Engineer: The target is N-acetylglucosamine-6-phosphate deacetylase from Gammaproteobacteria: MKYLKAPTICELETLLDSAGGSLLRVAVAPEAEGAMNAIDWLVSRGIKPSVAHTAATYEQASRAFSHGADCGVHLYNGMTGLHHREPGCCGAVLYHSVLAELIADGIHVHPVMMQLAYRMKGYQQIALITDCMRAGGLADGDYTLGAQTVTVTNGQAKTADGSLAGSTCSLDSALRNMVQLAHIPEWEAVQMASAIPAE

The starting nanobody, numbered sequentially along its chain, is: EVQLVESGGGLVQAGGSLGLSCSASGLTVSRARNGWYRQAPGKQREFVARIDQNGEIWYADTVKGRFTISRDNAKNTVYLQMNSLKPEDTAVYYCSSSRIGRATYWGQGTLVTVSS

Predicted complex (target, then binder):
């Protein structure tokens, strides 16, 4: 996944050319000037815009989602927090029909917050991730996480045996935390770790 | 096979109205995020309107108050009612549909020409 601050169309074309057509997702900060134009361009090219690393208000994040961004990366982390007078980017990700990527390590996200995300979005709109899968923003290709198998082609050194890329931060632990600490039904947690991310 | 087929384009005088429709097969519009985009000659494709799985609706600022997106789940069809049309609305209009995290499908487009 690639992170973009306020790219011009020329910069986006250069990025796409460098990726050799394997670019599937690009992260955009909604508050950046030109963000909506970038999102429109990415969508027209079949690239899925995501929202990450942002100080966006609820309105700004919501507008990005309306333009075609469909994922909030590492919900709760690196985004504007939920507040009753300004729901922030967290509020937008929780409220809208978009995918929420969640790092369920029990350290960066309290189990109660895992359960709250589950209650608001349901298992079909949550994908469990680890730091290793998000690193570099160049992860391309689809992930199949059913048996914790991930097929990675370029960018990230995480393959079926890619857990050796310093990735003992494990999806097994995230899954265990969702079930045991956040009290989420096991088969739904397995879907969040496998079927939902593979989509 | 997923297919999206737009219809309803044509020539209309400024201030007039036009209704577009997008008939879908191979996917269920009620379970997808459905949108309309448009592309004027020499311009990039731009967002016009979206209706999501929950029925939440969004419009580009340039069309708010003039355009209305809707859907008919029984007919598996998405609509764009365009009122108070302006020459700058002239474009090829594309419908789009995608499930969260999945490929975006596009129609072939329908031309709307607004004469002054």
């Amino acid at each position: 996944m690639k992170y973009l601050k306020a790219p011009t169309i020329c910069e986006l074309e250069t990025l796409l050319d460098s990726a050799g057509g394997s670019l599937l997702r690009v992260a955009v900060a909604p508050e950046a000037e030109g963000a909506m134009n970038a999102i429109d361009w990415l969508v027209s090219r079949g690239i899925k815009p995501s929202v990450a690393h942002t100080a966006a208000t609820y309105e700004q994040a919501s507008r990005a989602f309306s333009h075609g961004a469909d994922c909030g990366v590492h919900l709760y982390n690196g985004m504007t927090g939920l507040h009753h007078r300004e729901p922030g980017c967290c509020g937008a990700v929780l409220y809208h029909s978009v995918l929420a990527e969640l790092i369920a390590d029990g350290i960066h996200v309290h189990p109660v917050m895992m359960q709250l995300a589950y209650r608001m979005k349901g298992y079909q709109q949550i994908a469990l991730i680890t730091d290793c899968m998000r690193a570099g923003g160049l992860a391309d290709g689809d992930y199949t996480l059913g048996a914790q198998t991930v097929t990675v082609t370029n960018g990230q050194a995480k393959t079926a045996d890619g857990s050796l890329a310093g990735s003992t931060c494990s999806l097994d632990s995230a899954l265990r935390n969702m079930v045991q600490l956040a009290h989420i039904p096991e088969w739904e947690a397995v879907q969040m770790a496998s079927a939902i991310p593979a989509e | 096979e997923v297919q999206l087929v737009e219809s309803g384009g044509g020539l209309v005088q400024a201030g007039g109205s036009l209704g577009l429709s997008c008939s879908a097969s191979g996917l269920t519009v009620s379970r997808a995020r459905n949108g309309w985009y448009r592309q004027a000659p020499g311009k990039q494709r731009e967002f016009v309107a979206r209706i999501d799985q929950n029925g939440e609706i969004w419009y580009a600022d340039t069309v708010k108050g003039r355009f209305t997106i809707s859907r008919d789940n029984a007919k598996n069809t998405v609509y764009l009612q365009m009122n108070s049309l302006k020459p700058e609305d002239t474009a090829v209009y594309y419908c789009s549909s995608s499930r969260i995290g999945r490929a975006t499908y596009w129609g072939q487009g329908t031309l709307v020409t607004v004469s002054s």

Analyst: All structures and outcomes here are computed predictions about the interface, not measurements.

Engineer: What does R50Q/I100Q, in CDR2 and CDR3, do?

Analyst: It ranks far lower than the start. Both glutamines keep the old contacts, including a hydrogen bond from position 50 to the target's S66 backbone. Binder R33 and T104 lose target D70 and K48 respectively, but that leaves the size of the drop unexplained, and neither substitution can be singled out.

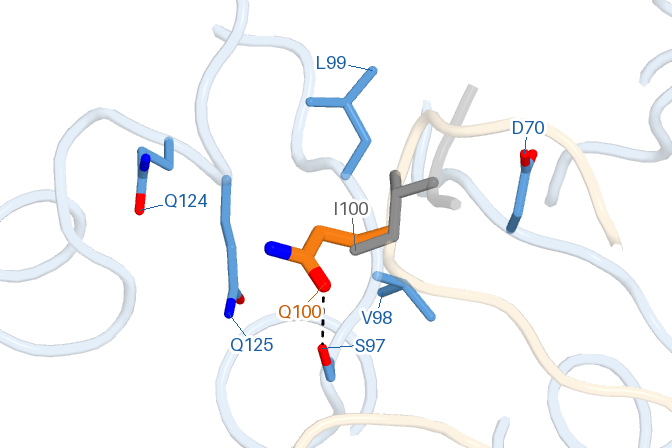
I100Q near target V98, L99 and Q125, with the old side chain gray, the new orange and target residues blue. These views use one predicted model apiece and draw its polar contacts as dashes; some don't hold up in repeat predictions, and the text doesn't count them.

Engineer: And N54R, in CDR2?

Analyst: It is predicted to bind better and becomes the parent sequence. Asparagine hydrogen-bonds to target S97, whereas arginine lies against target Y95 and bonds to its backbone, so longer reach may help. The same D70 and K48 contacts disappear here, suggesting they are dispensable.

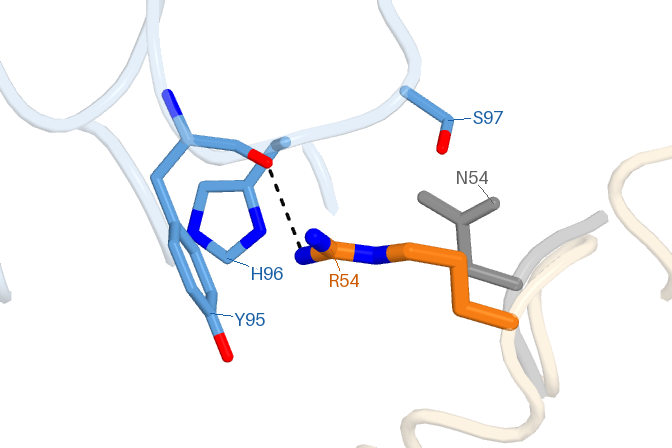
N54R beside target Y95, H96 and S97.

Engineer: How does D52E fare in that loop?

Analyst: It scores far below the parent sequence. Aspartate only grazes target S97, and the variant cannot be placed reliably. The charge is unchanged, so perhaps the extra length is hard to accommodate.

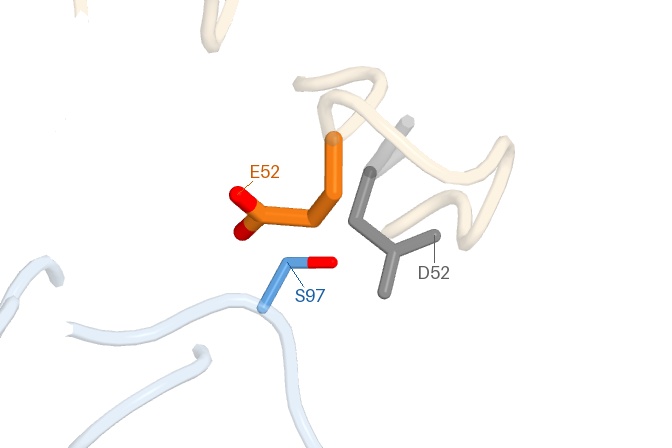
D52E near target S97.

Engineer: What about R33S/R50I, across CDR1 and CDR2?

Analyst: The predicted effect is strongly negative. Binder R33 hydrogen-bonds to the backbone of target F65 and A69, and R50 to that of S66. Removing both long donors plausibly costs those anchors, though no dependable pose confirms it.

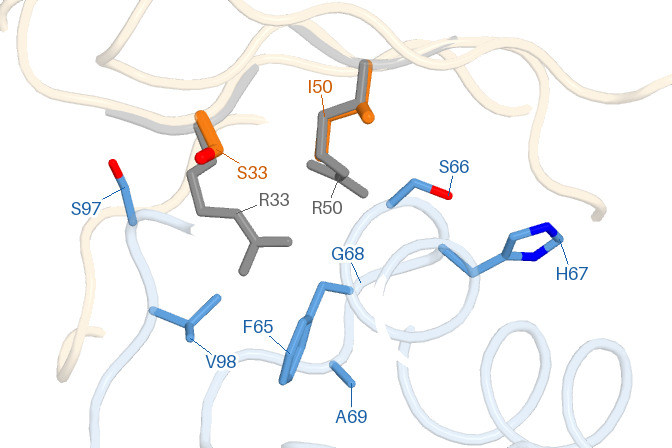
R33S/R50I overlaid on the earlier pose, near target F65, S66 and A69.

Engineer: And R50K alone?

Analyst: The modelled interaction gets much weaker. Lysine keeps the bond and packing with target S66, while binder K64 approaches the like-charged target R63 and binder R102 leaves target E199. Arginine's flat, branched tip may matter, but the local contacts don't show why.

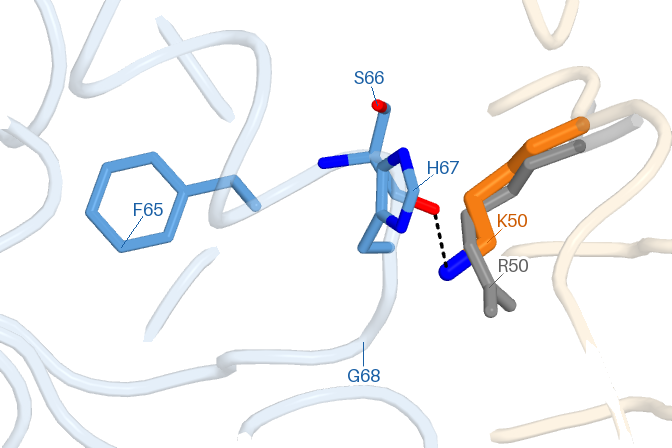
R50K beside target F65, S66 and H67.

Engineer: What happens with A103S, in CDR3?

Analyst: It ranks about level, so alanine stays. Either residue merely brushes target K48, and the added hydroxyl finds no partner.

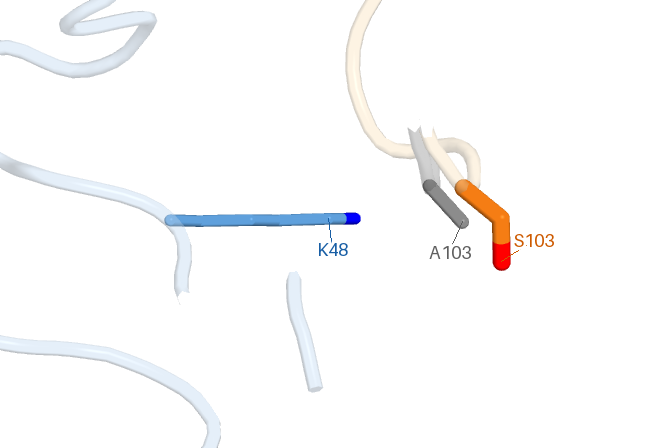
A103S near target K48.

Engineer: And R102H next door?

Analyst: Predicted binding hardly changes, and arginine stays. Packing against target E199 gives way to a hydrogen bond from the binder's backbone to target K48, apparently an even trade.

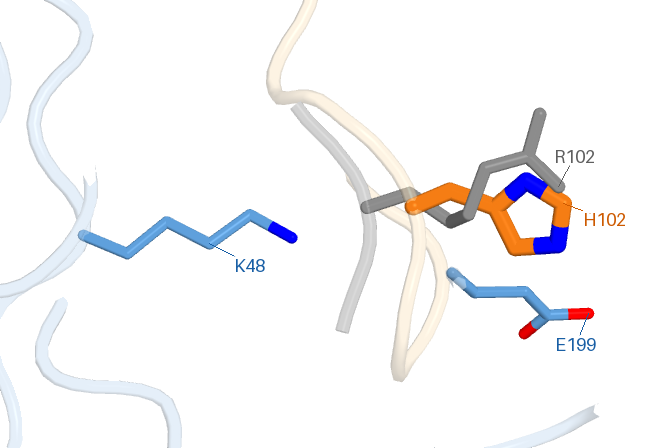
R102H with target K48 and E199.

Engineer: What does reversing a CDR1 charge with R33D do?

Analyst: It is predicted to bind worse. The bonds to target F65 and A69 vanish, leaving a faint touch on S97. Aspartate is short and cannot donate to backbone carbonyls, which probably explains the loss.

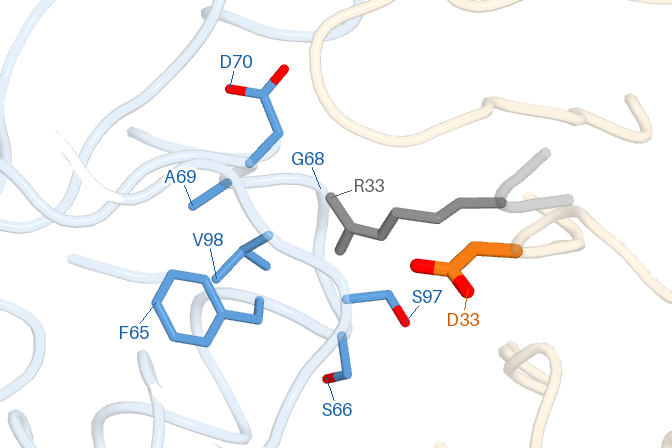
R33D near target F65, A69 and S97.

Engineer: How about R54Y?

Analyst: That trial ranks far lower. Arginine bonds to the target's Y95 backbone, which a stiff ring may be unable to reach. The variant's placement is too uncertain to check that.

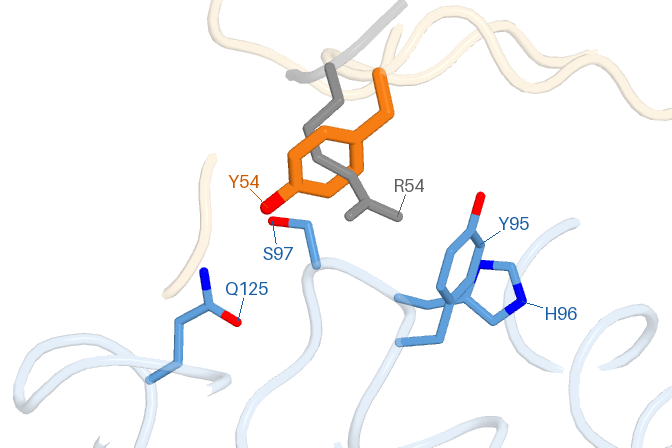
R54Y near target Y95, H96 and S97.

Engineer: And E56L, also in CDR2?

Analyst: The modelled interaction gets stronger, and leucine is carried forward. It gives up glutamate's hydrogen bond to target Y95 but still rests against that residue, whose ring may prefer a nonpolar neighbor. Binder D52 also gains packing and a hydrogen bond with target S97, while binder W58 loses target S62.

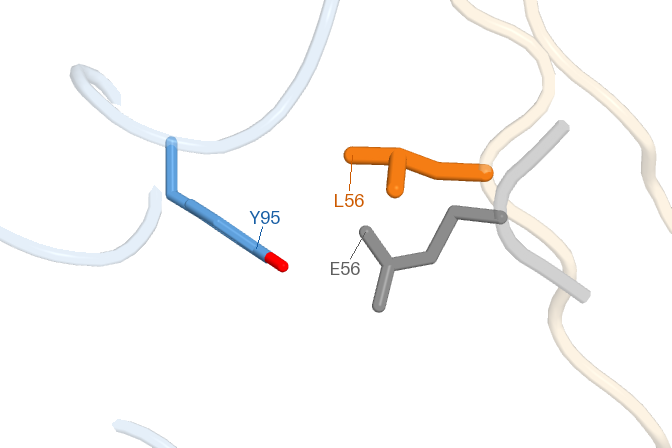
E56L beside target Y95.

Engineer: What comes of G101A/R102K, in CDR3?

Analyst: The predicted effect is neutral, so neither is kept. Position 101 retains its backbone bond to target K48. Lysine forms a salt bridge with target E199, which arginine only skims in this parent sequence, and binder D61 pairs with target R63. Added salt bridges need not improve a design.

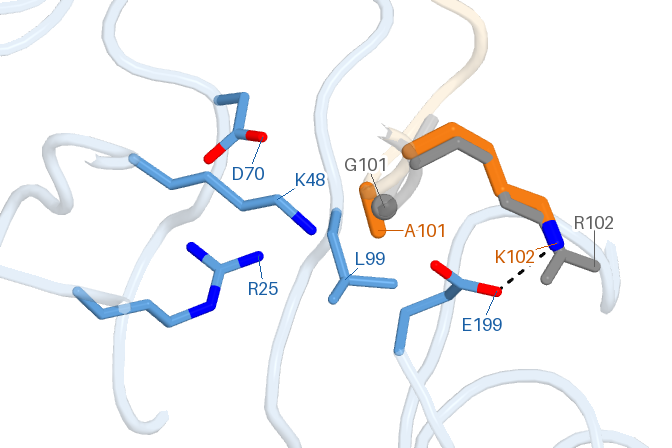
G101A/R102K near target K48 and E199.

Engineer: And W58F/G101R, spanning CDR2 and CDR3?

Analyst: It scores above the parent sequence and replaces it. The smaller ring keeps target S66 and H96 and adds Y95. R101 lies against target L99, giving up glycine's backbone bond to target K48, which binder R99 now supplies. Binder I100 shifts from target S97 to V98. Broader packing may explain the gain, but the credit cannot be divided.

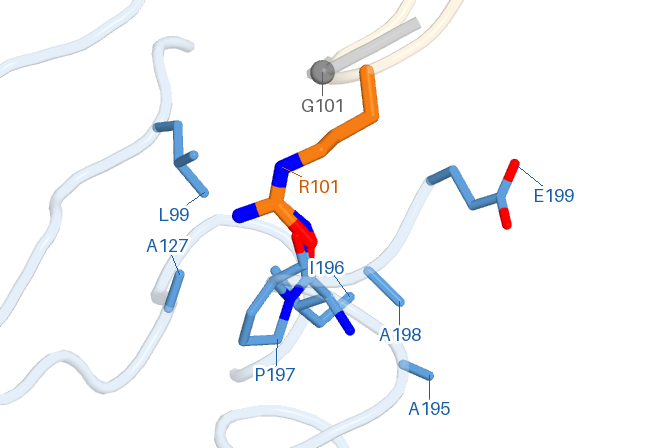
G101R near target L99, I196 and P197.

Engineer: What about R50H/R54I?

Analyst: It is predicted to bind much worse. Histidine still bonds to the target's S66 backbone, while isoleucine loses arginine's now light contacts around target Y95. Binder D52 lets go of target S97, and binder K64 nears target R63. These indirect changes may contribute, and either substitution could be responsible.

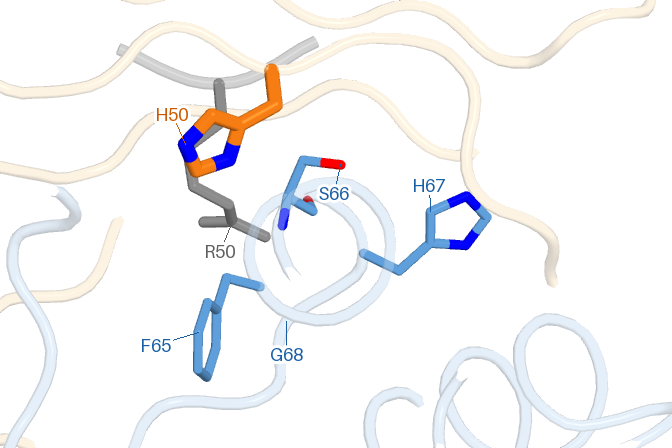
R50H beside target F65, S66 and H67.

Engineer: How does D52Y/I100Y do?

Analyst: It scores far below the parent sequence. There, D52 bonds to target S97 and I100 nestles against target V98, L99 and Q125. Bulky rings may crowd these sites, but without a trustworthy pose that remains a guess.

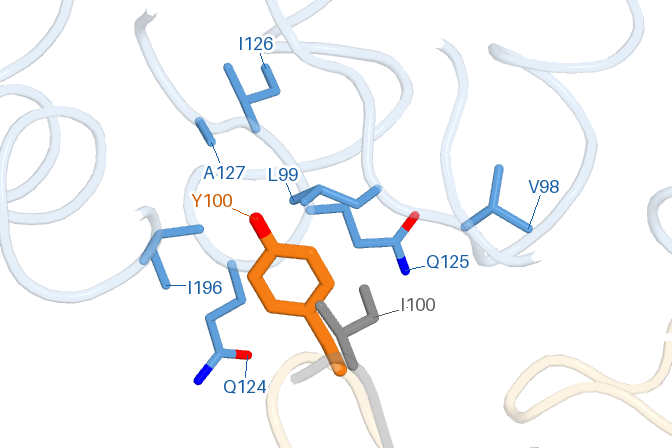
I100Y overlaid on the earlier pose, near target V98, L99 and Q125.

Engineer: And R33F?

Analyst: The predicted effect is negative. Phenylalanine leans on target S97 but cannot bond to the F65 and A69 backbone. Binder D52 loses S97, and binder R50 switches from target S66 to F65. As with aspartate, the missing donor is a likely cause.

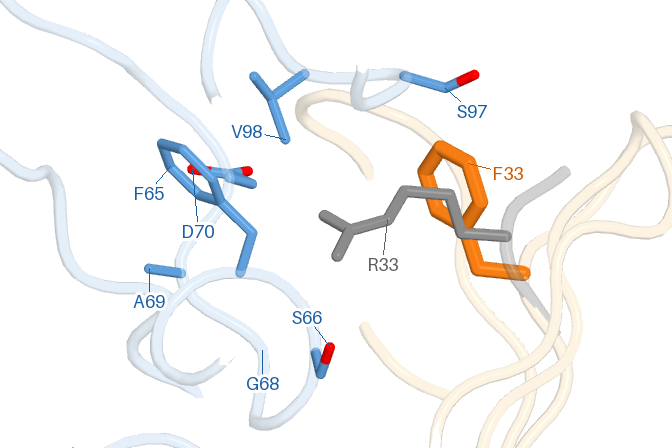
R33F near target F65, A69 and S97.

Engineer: What does I100N do in CDR3?

Analyst: It scores about the same, so isoleucine stays. Packing against target V98, L99 and Q125 is exchanged for a hydrogen bond to target E199 and another from the binder's backbone to target K48. The polar contacts seem to compensate.

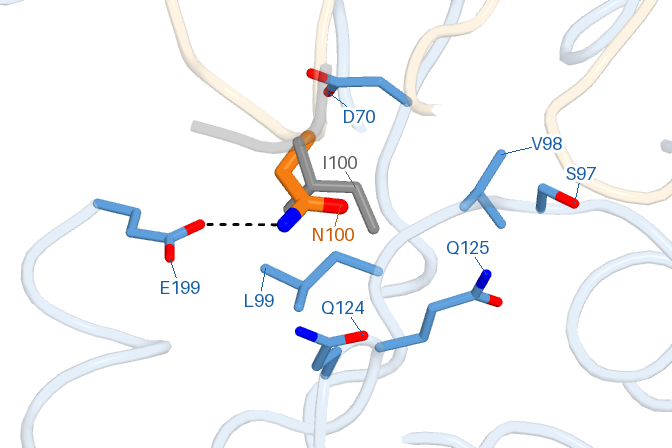
I100N with target V98, L99, Q125 and E199.

Engineer: And R101K?

Analyst: The modelled interaction is essentially unchanged, and arginine stays. Lysine keeps target L99 and bonds to the target's S194 backbone, while binder R99 gains a salt bridge to target E199, with no clear benefit.

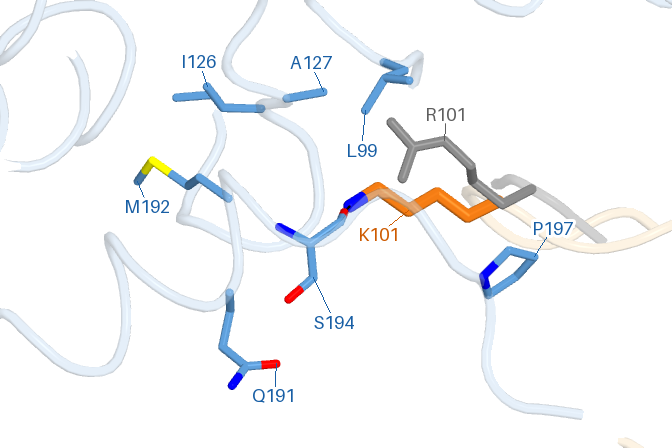
R101K near target L99 and S194.

Engineer: Which design comes out best overall?

Analyst: N54R/E56L/W58F/G101R, which has a confidently modelled interface and is predicted to bind far better than the start: EVQLVESGGGLVQAGGSLGLSCSASGLTVSRARNGWYRQAPGKQREFVARIDQRGLIFYADTVKGRFTISRDNAKNTVYLQMNSLKPEDTAVYYCSSSRIRRATYWGQGTLVTVSS

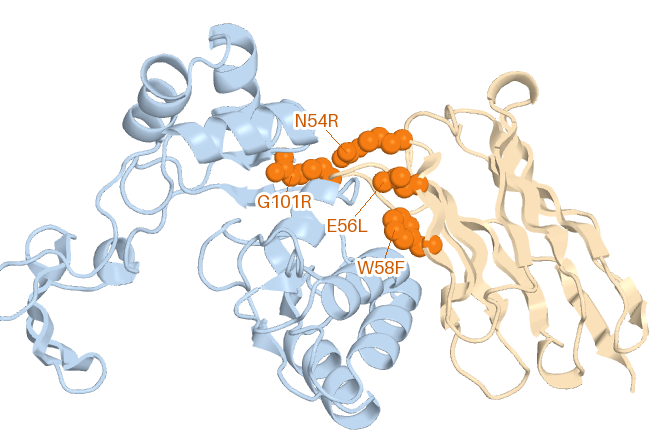
The final complex, with the target pale blue, the binder pale orange and the changed side chains as orange spheres.

Engineer: So what does this target want from a binder?

Analyst: The predictions favor arginines at binder positions 33 and 50, donating hydrogen bonds to the backbone of target F65, S66 and A69. Around target Y95 to S97, they favor a short aspartate at 52, arginine at 54 and nonpolar leucine at 56. Phenylalanine at 58 and arginine at 101 are supported as a pair, with lysine equally suited to 101. Framework Y37, Q44, R45, F47 and W106 contact the target's helices, though no trial varies them.

CDR3 tolerates several substitutions from 100 to 103, but extra polar contacts there bring no clear predicted gain. The predictions argue against replacing R33 or R50, even with lysine at 50, enlarging D52, or putting tyrosine at 54.